Nanobody variants against the bacterial acetyltransferase YpeA

Target, YpeA: MKIRPFQPADEAGVIALWQACGLTRPWNDPHRDIQRKLGEQPELFLVATGADGALLGSAMVGFDGHRGWVYYLAVSPDHRRMAIGRALMHEAERLLTERGCPKINLLVRSSNAEVVAFYRRLGYTQDDVISLGRRLIHDT

Starting nanobody, numbered sequentially along its chain, as is the target: QLQLVESGGGLVQAGGSLRLSCTASGSILVMGWFRQGPGKEREFVAYIFPESGKIYYADSVKGRFTISRDNAKNTLYLQMNSLKSEDTAVYYCAAVSPRRIGHMVWGKGTRVTVSS

Backbone model:
Amino acid sequence: MKIRPFQPADEAGVIALWQACGLTRPWNDPHRDIQRKLGEQPELFLVATGADGALLGSAMVGFDGHRGWVYYLAVSPDHRRMAIGRALMHEAERLLTERGCPKINLLVRSSNAEVVAFYRRLGYTQDDVISLGRRLIHDT
Amino acid sequence: QLQLVESGGGLVQAGGSLRLSCTASGSILVMGWFRQGPGKEREFVAYIFPESGKIYYADSVKGRFTISRDNAKNTLYLQMNSLKSEDTAVYYCAAVSPRRIGHMVWGKGTRVTVSS
């Protein structure tokens, strides 16, 4: 397994993976999300590939100068799913630590107990905060 | 296993048109066209997500190429208009099956040559 930066040729496969993992929403255009990320720390947009070049996973990582963020953590369904997810998060942590990032934040839907359990096994804990958002640009 | 059969390549004069087709043998999560020019890396041209109908084009082909799909025949088309010499390439059909996510299946390719 190899973890490397996203390349434009990966896009169709990555969006297909995101759809299969339930990470796409009708109000977000995943192509536009990728185009925006390619303009901002594109070396932190990660893909995991197998020995045959198969796409195994993705992680969209960013550092905003205060905190690191992980979006679009997606892992292909197979018997190595936890190991691939762990490897992606470890690489995200390494890259962010190298940049002086002191903490990673991420958001998980409150109904997704399986994903919460995954992050807890990696040492992530729930912050005592409320997440608030406002849409600035409409993709649809 | 998903298989792809392409056709429609050939020689055309600059400013001319060609239509490529690709027939898939199974269910498709995403399907599209890529190309590789002489001495260049493979690049995407256009792709479609059949379930949502969303289509994406490379900037170099927007307004000149149109992707379309015949769902009954499980066939993808690429209409190439206003062809330029830089469009000369081997064009590959590619797809991802929902049964084997992470594996891009490639066709054998069809050559398009644009002459002046």

All structures and effects on binding described here are computed, not measured.

Step 1. The binder's tyrosine 56 is mutated to asparagine and methionine 104 to tyrosine. Tyr56 hydrogen-bonds to target Asp29 and rests on His31; Met104 grazes target Ala12 and Gly13. The pair is expected to enhance affinity greatly, and this variant becomes the template for further mutation. Asn56 keeps the His31 contact, Tyr104 hydrogen-bonds to the target backbone at Ala9 and Gly13, and binder Phe34 gains contact with Ala9. Either the new bonds or the smaller residue at 56 could be responsible.

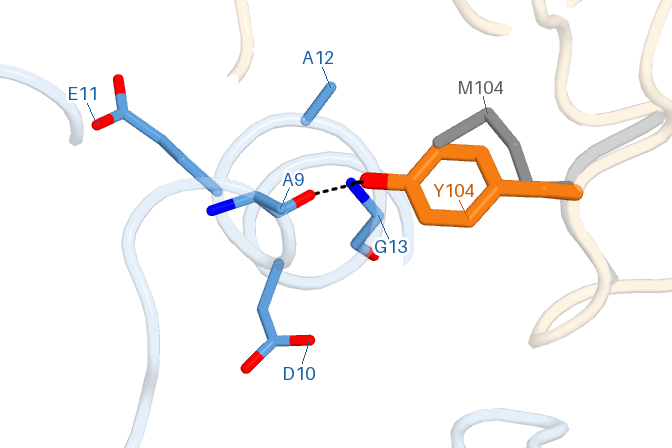
Methionine 104 to tyrosine beside target Ala9 through Gly13, with the old side chain gray, the new one orange and target residues blue. Throughout, dashed lines are the polar contacts of just the one model drawn; the text follows the consensus of the predictions, so the two can differ.

Step 2. Binder lysine 54, which brushes target Asp29, goes to tyrosine, and glycine 102, whose backbone hydrogen-bonds to that of target Leu55, to leucine. The result is computed to be strongly unfavorable, so the template stays. No reliable binding geometry emerges; a side chain at 102 may obstruct the close approach of the backbones.

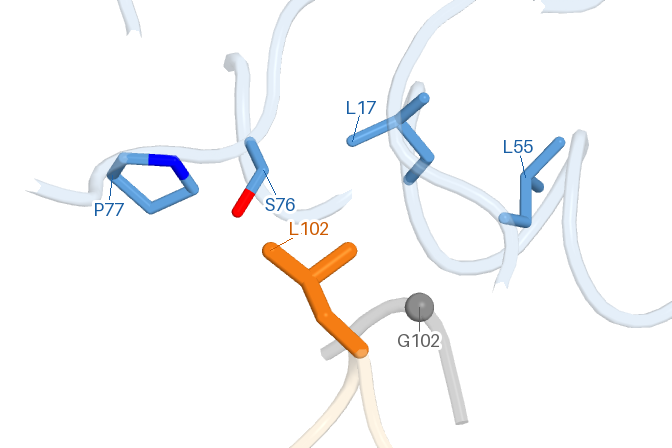
Glycine 102 to leucine, with target Leu17, Leu55, Ser76 and Pro77.

Step 3. The binder mutations are phenylalanine 49 to leucine and asparagine 56 to leucine. Phe49 lies against target Ile15, Ala16 and Gln19, and Asn56 against target His31. A large destabilization of the complex is predicted. The new contacts are uncertain, but leucine may cover the target helix less fully than the aromatic ring.

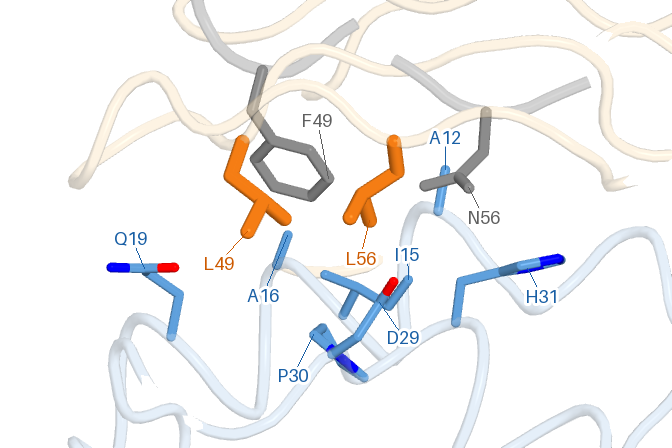
Phenylalanine 49 and asparagine 56 to leucine, near target Ile15, Ala16, Gln19 and His31.

Step 4. In the template, lysine 54 changes to threonine and asparagine 56 back to tyrosine, replacing residues next to target Asp29 and His31, respectively. This is expected to reduce affinity sharply. The binder cannot be placed with confidence, though the loss fits a preference for asparagine at 56.

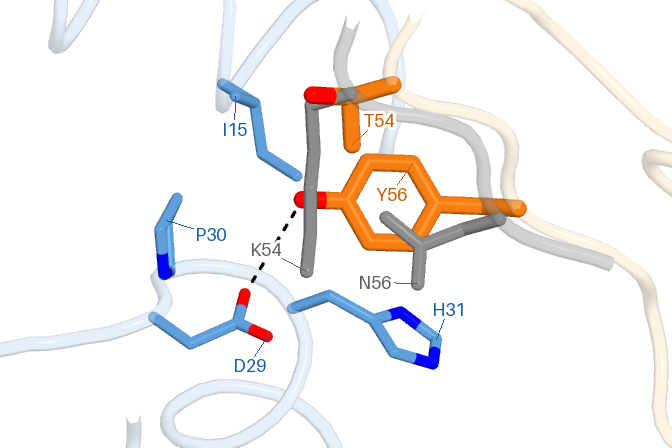
Asparagine 56 to tyrosine and lysine 54 to threonine, near target Asp29, Pro30 and His31.

Step 5. Binder lysine 54, at the edge of target Asp29, becomes arginine, and glycine 102, bonded to the target Leu55 backbone, becomes methionine. Together they are computed to be highly unfavorable, leaving no dependable model of the complex. Since arginine preserves the charge, crowding at 102 is the more plausible cause.

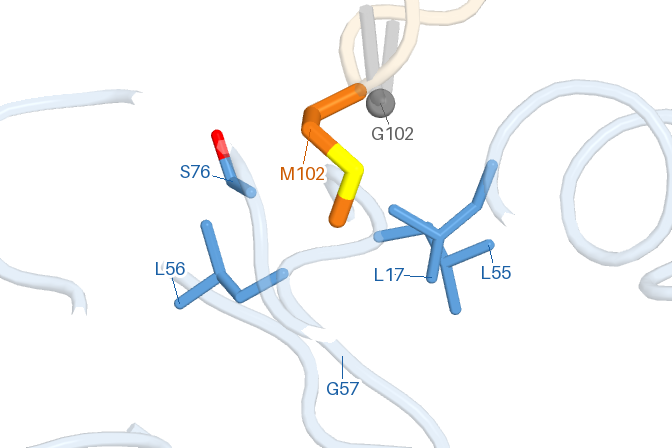
Glycine 102 to methionine, with target Leu17, Leu55 and Ser76.

Step 6. The binder's phenylalanine 49 goes to tyrosine and isoleucine 101 to valine. Phe49 covers target Ile15, Ala16 and Gln19; Ile101 contacts target Leu17, Ala20 and Pro77 and makes backbone hydrogen bonds to Ser76 and Asp78. The mutations are predicted to destabilize the complex severely. Their contacts are unresolved, but an added hydroxyl or a lost methyl group could spoil a close nonpolar fit.

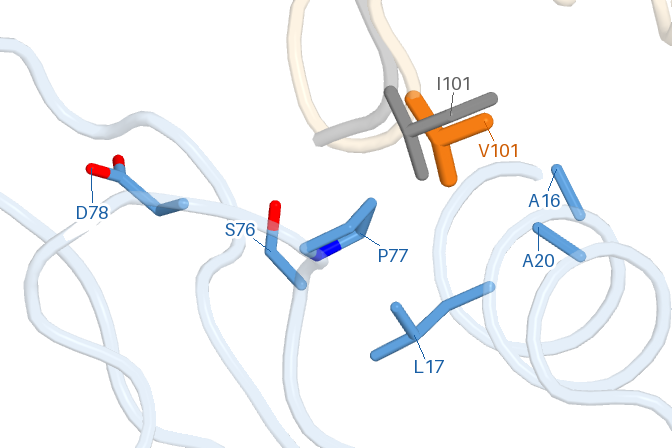
Isoleucine 101 to valine, among target Leu17, Ala20, Ser76, Pro77 and Asp78.

Step 7. Binder isoleucine 101, seated on target Leu17 and Ala20, changes to tyrosine, and tyrosine 104, bonded to target Ala9 and Gly13, to glycine. Much lower affinity is expected, and the binding mode is unclear. The ring may be too bulky at 101, or glycine may loosen the binder loop.

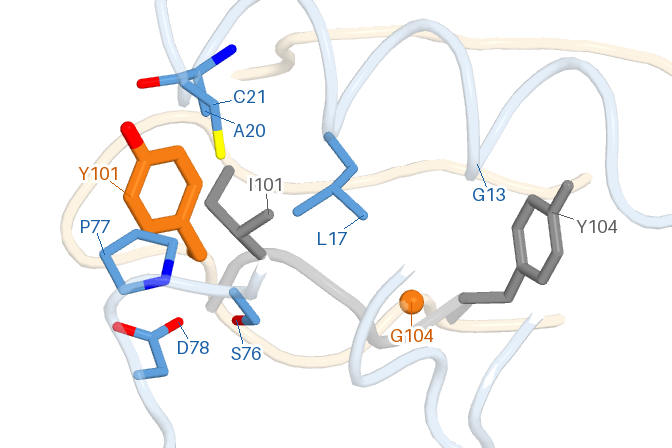
Isoleucine 101 to tyrosine and tyrosine 104 to glycine, overlaid on the template's pose near target Gly13, Leu17 and Ala20.

Step 8. The binder's lysine 54 is mutated to arginine and tyrosine 104 to methionine. The lysine skims target Asp29, while the tyrosine bonds to target Ala9 and Gly13. Computation finds the pair strongly unfavorable. Without a trustworthy structure, the loss cannot be traced to either mutation.

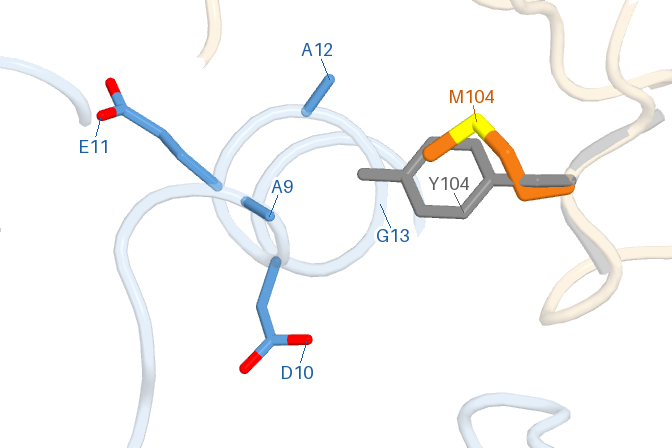
Tyrosine 104 to methionine, beside target Ala9 through Gly13.

Step 9. Binder leucine 29, which touches target Ala16, becomes alanine, and tyrosine 104, lying on target Gly13, becomes proline. The complex is predicted to be far less stable and has no well-defined arrangement. Alanine may fall short of the helix, and proline may distort the binder backbone.

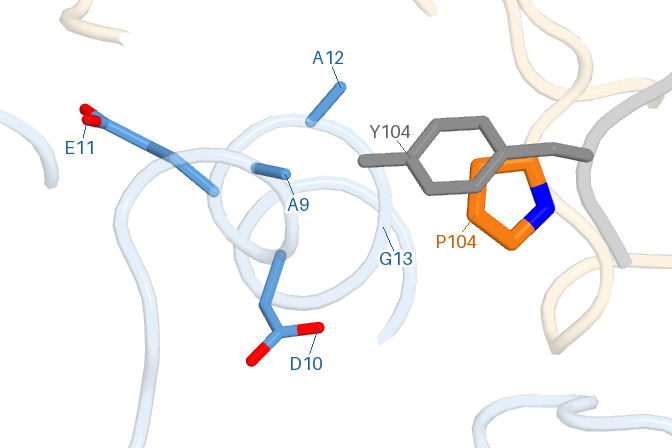
Tyrosine 104 to proline, beside target Ala9 through Gly13.

Step 10. In the binder, tyrosine 47 goes to leucine and arginine 99 to lysine. Tyr47 hydrogen-bonds to target Glu11 and lies against it and Ala12; Arg99 only brushes target Asp78. A large reduction in affinity is expected. No new contacts can be assigned, but leucine lacks the hydroxyl needed for the Glu11 bond, a likely cost.

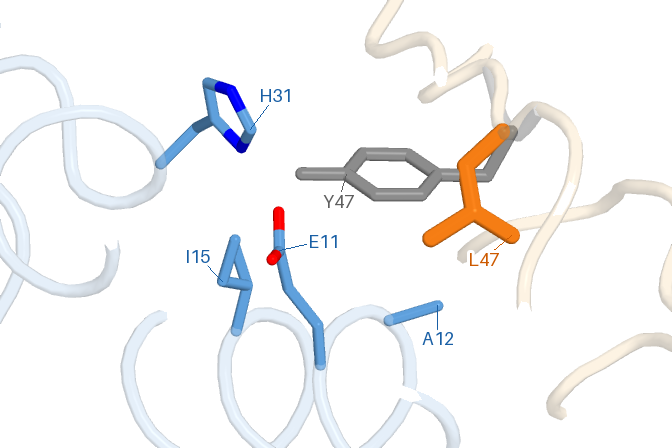
Tyrosine 47 to leucine, overlaid on the template's pose with target Glu11, Ala12, Ile15 and His31.

Step 11. Binder arginine 100, in marginal contact with target Asp52 and Asp78, changes to histidine, and histidine 103, resting on target Ala54, to glutamine. The computed effect is very unfavorable, and the binder's position is uncertain. Less positive charge near the aspartates, or loss of the ring at 103, may contribute.

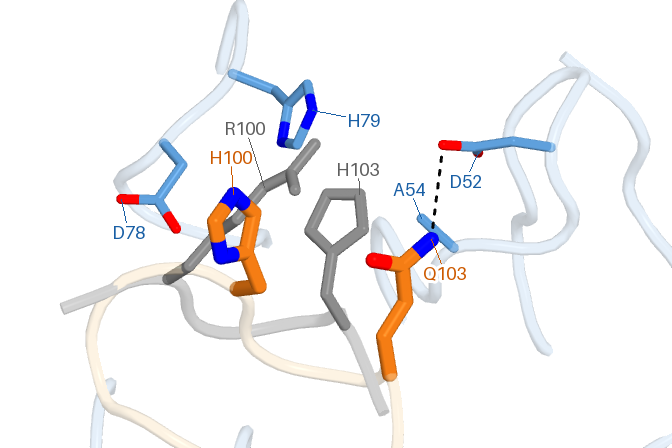
Histidine 103 to glutamine and arginine 100 to histidine, with target Asp52, Ala54, Asp78 and His79.

Step 12. The binder's phenylalanine 49, on target Ile15, Ala16 and Gln19, becomes leucine, and arginine 100, near target Asp52 and Asp78, becomes lysine. This is predicted to destabilize the complex greatly. No reliable geometry results, but a second loss involving Leu49 suggests that the ring matters.

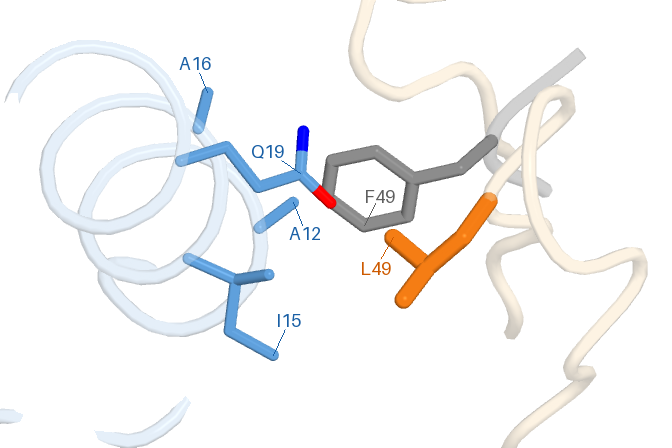
Phenylalanine 49 to leucine, with target Ala12, Ile15, Ala16 and Gln19.

Step 13. Binder leucine 29 goes to valine and valine 96 to isoleucine. Both original residues touch target Ala16, Val96 only lightly. The pair is expected to enhance affinity and enters the template. Val29 keeps the Ala16 contact, and Ile96 grazes target Gly13 and Ala16. Binder Phe44 and Phe49 gain contacts with target Ala9 and Ala12, respectively, and binder Asn56 hydrogen-bonds to target Glu11. Meanwhile, binder Ile101 leaves target Pro77, and Tyr104 loses its bond to target Ala9 and its close fit on Gly13. The gain may reflect a small resettling along the helix.

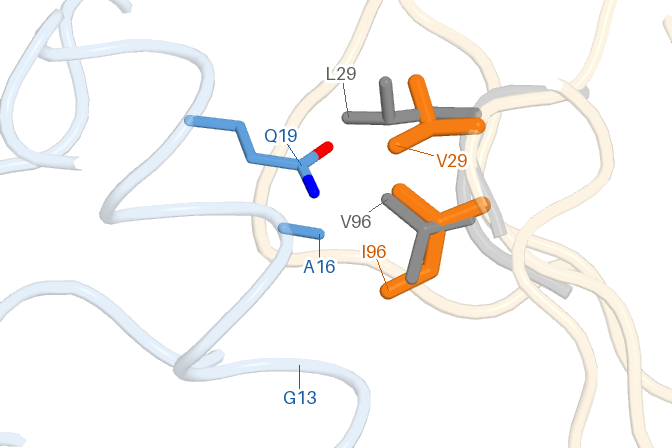
Leucine 29 to valine and valine 96 to isoleucine, with target Gly13, Ala16 and Gln19.

Step 14. The new template's tyrosine 47 changes to phenylalanine and glycine 102 to tryptophan. The original residues hydrogen-bond to target Glu11 and Leu55, respectively. The variant is computed to be strongly unfavorable and cannot be positioned reliably. Removing the hydroxyl and adding bulk at 102 could cost both bonds.

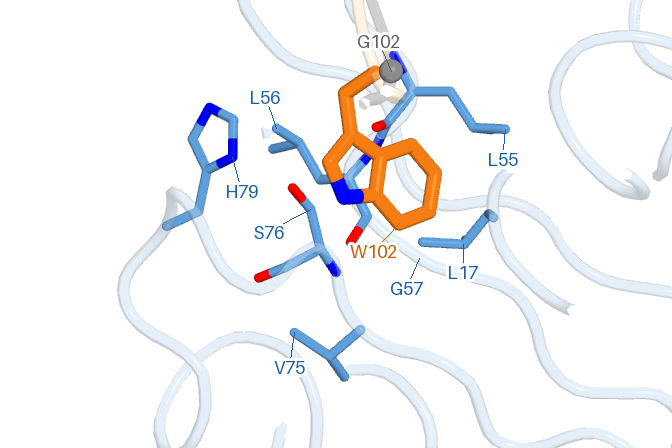
Glycine 102 to tryptophan, overlaid on the template's pose near target Leu17, Leu55, Ser76 and His79.

Step 15. Binder valine 29, against target Ala16, becomes alanine, and tyrosine 104, now just skimming target Ala12 and Gly13, becomes leucine. Predicted affinity falls steeply. The contacts are undetermined, although alanine may again be too short at 29.

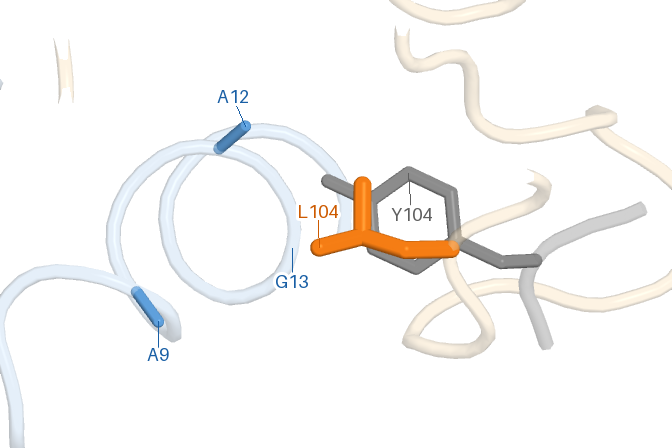
Tyrosine 104 to leucine, with target Ala9, Ala12 and Gly13.

Step 16. The binder's arginine 99 goes to threonine and tyrosine 104 to methionine. Arg99 lightly touches target Asp78, as Tyr104 does target Ala12 and Gly13. The mutations are predicted to stabilize the complex, and both are carried forward. Thr99 grazes Asp78 and Met104 grazes Gly13, while binder Phe44 and Phe49 lose the contacts gained in step 13. These contacts do not explain the improvement. Met104 also appears in step 8, so the partner mutation or the template seems to matter.

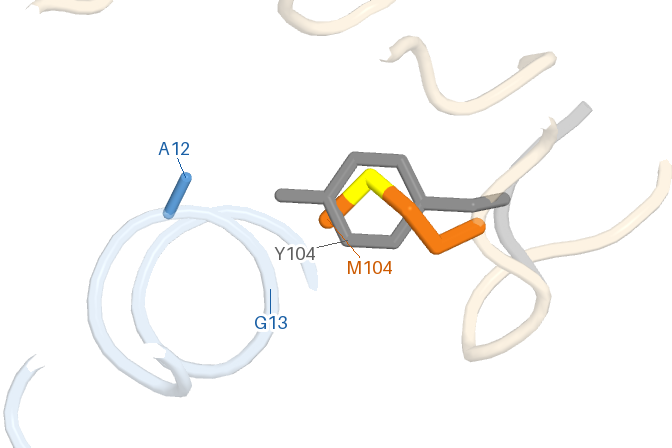
Tyrosine 104 to methionine, with target Ala12 and Gly13.

Step 17. Binder isoleucine 28, which has no persistent target contact, changes to threonine, and asparagine 56, now hydrogen-bonded to target His31, to tyrosine. Affinity is expected to drop substantially. Thr28 likewise makes no lasting contact; Tyr56 touches target Asp29 and His31 and bonds to Asp29 instead, and binder Tyr47 reaches target Ile15. As in steps 1 and 4, compact asparagine appears to suit this site better, although no step isolates it.

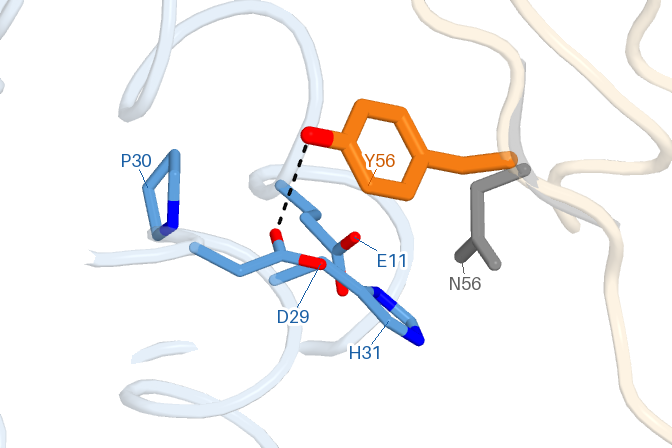
Asparagine 56 to tyrosine, with target Glu11, Asp29, Pro30 and His31.

Step 18. Binder valine 29, on target Ala16, is mutated to alanine, and histidine 103, on target Ala54, to arginine. The combination is computed to be highly unfavorable. Arg103 keeps the Ala54 contact and forms a salt bridge with target Asp52, but Ala29 loses its hold on the target. The charge pair may not repay the lost nonpolar contact.

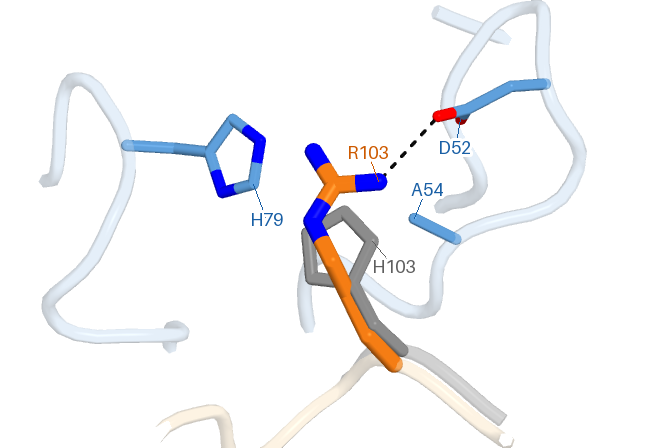
Histidine 103 to arginine, with target Asp52, Ala54 and His79.

The best design is the template from step 16: QLQLVESGGGLVQAGGSLRLSCTASGSIVVMGWFRQGPGKEREFVAYIFPESGKINYADSVKGRFTISRDNAKNTLYLQMNSLKSEDTAVYYCAAISPTRIGHMVWGKGTRVTVSS

It differs from the start by leucine 29 to valine, tyrosine 56 to asparagine, valine 96 to isoleucine and arginine 99 to threonine. It is predicted to form a far more favorable complex, with moderate confidence in the modelled interface.

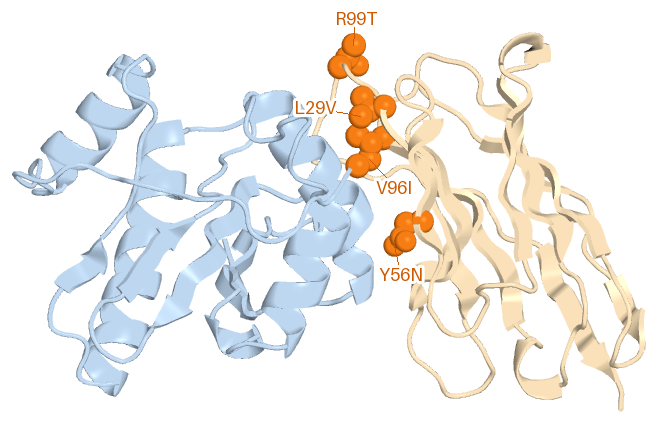
The final complex, with the target pale blue, the binder pale orange and side chains that differ from the start as orange spheres.

The predictions favor a binder that covers the target helix from Ala9 to Ala20 with nonpolar side chains: Phe34 on Ala9, Val29 on Ala16, Phe49 across Ile15, Ala16 and Gln19, and Ile101 on Leu17 and Ala20. Hydrogen bonds flank this patch. On one side, binder Tyr47 offers a hydroxyl to target Glu11, and the small, polar Asn56 bonds to target His31. On the other, the binder backbone at Ile101 bonds to target Ser76 and Asp78, and at Gly102 to target Leu55, while binder His103 rests on target Ala54.

Because every mutation comes paired, preferences at single binder positions remain inferences. The predictions argue against bulky residues at 102, alanine at 29, tyrosine or leucine at 56, and even conservative replacements of Tyr47, Phe49 or Ile101. Variants altering Lys54, Arg100 or His103 also fare poorly. The lightly engaged positions 96, 99 and 104 accept some changes, but an added hydrogen bond or salt bridge does not by itself ensure higher predicted affinity.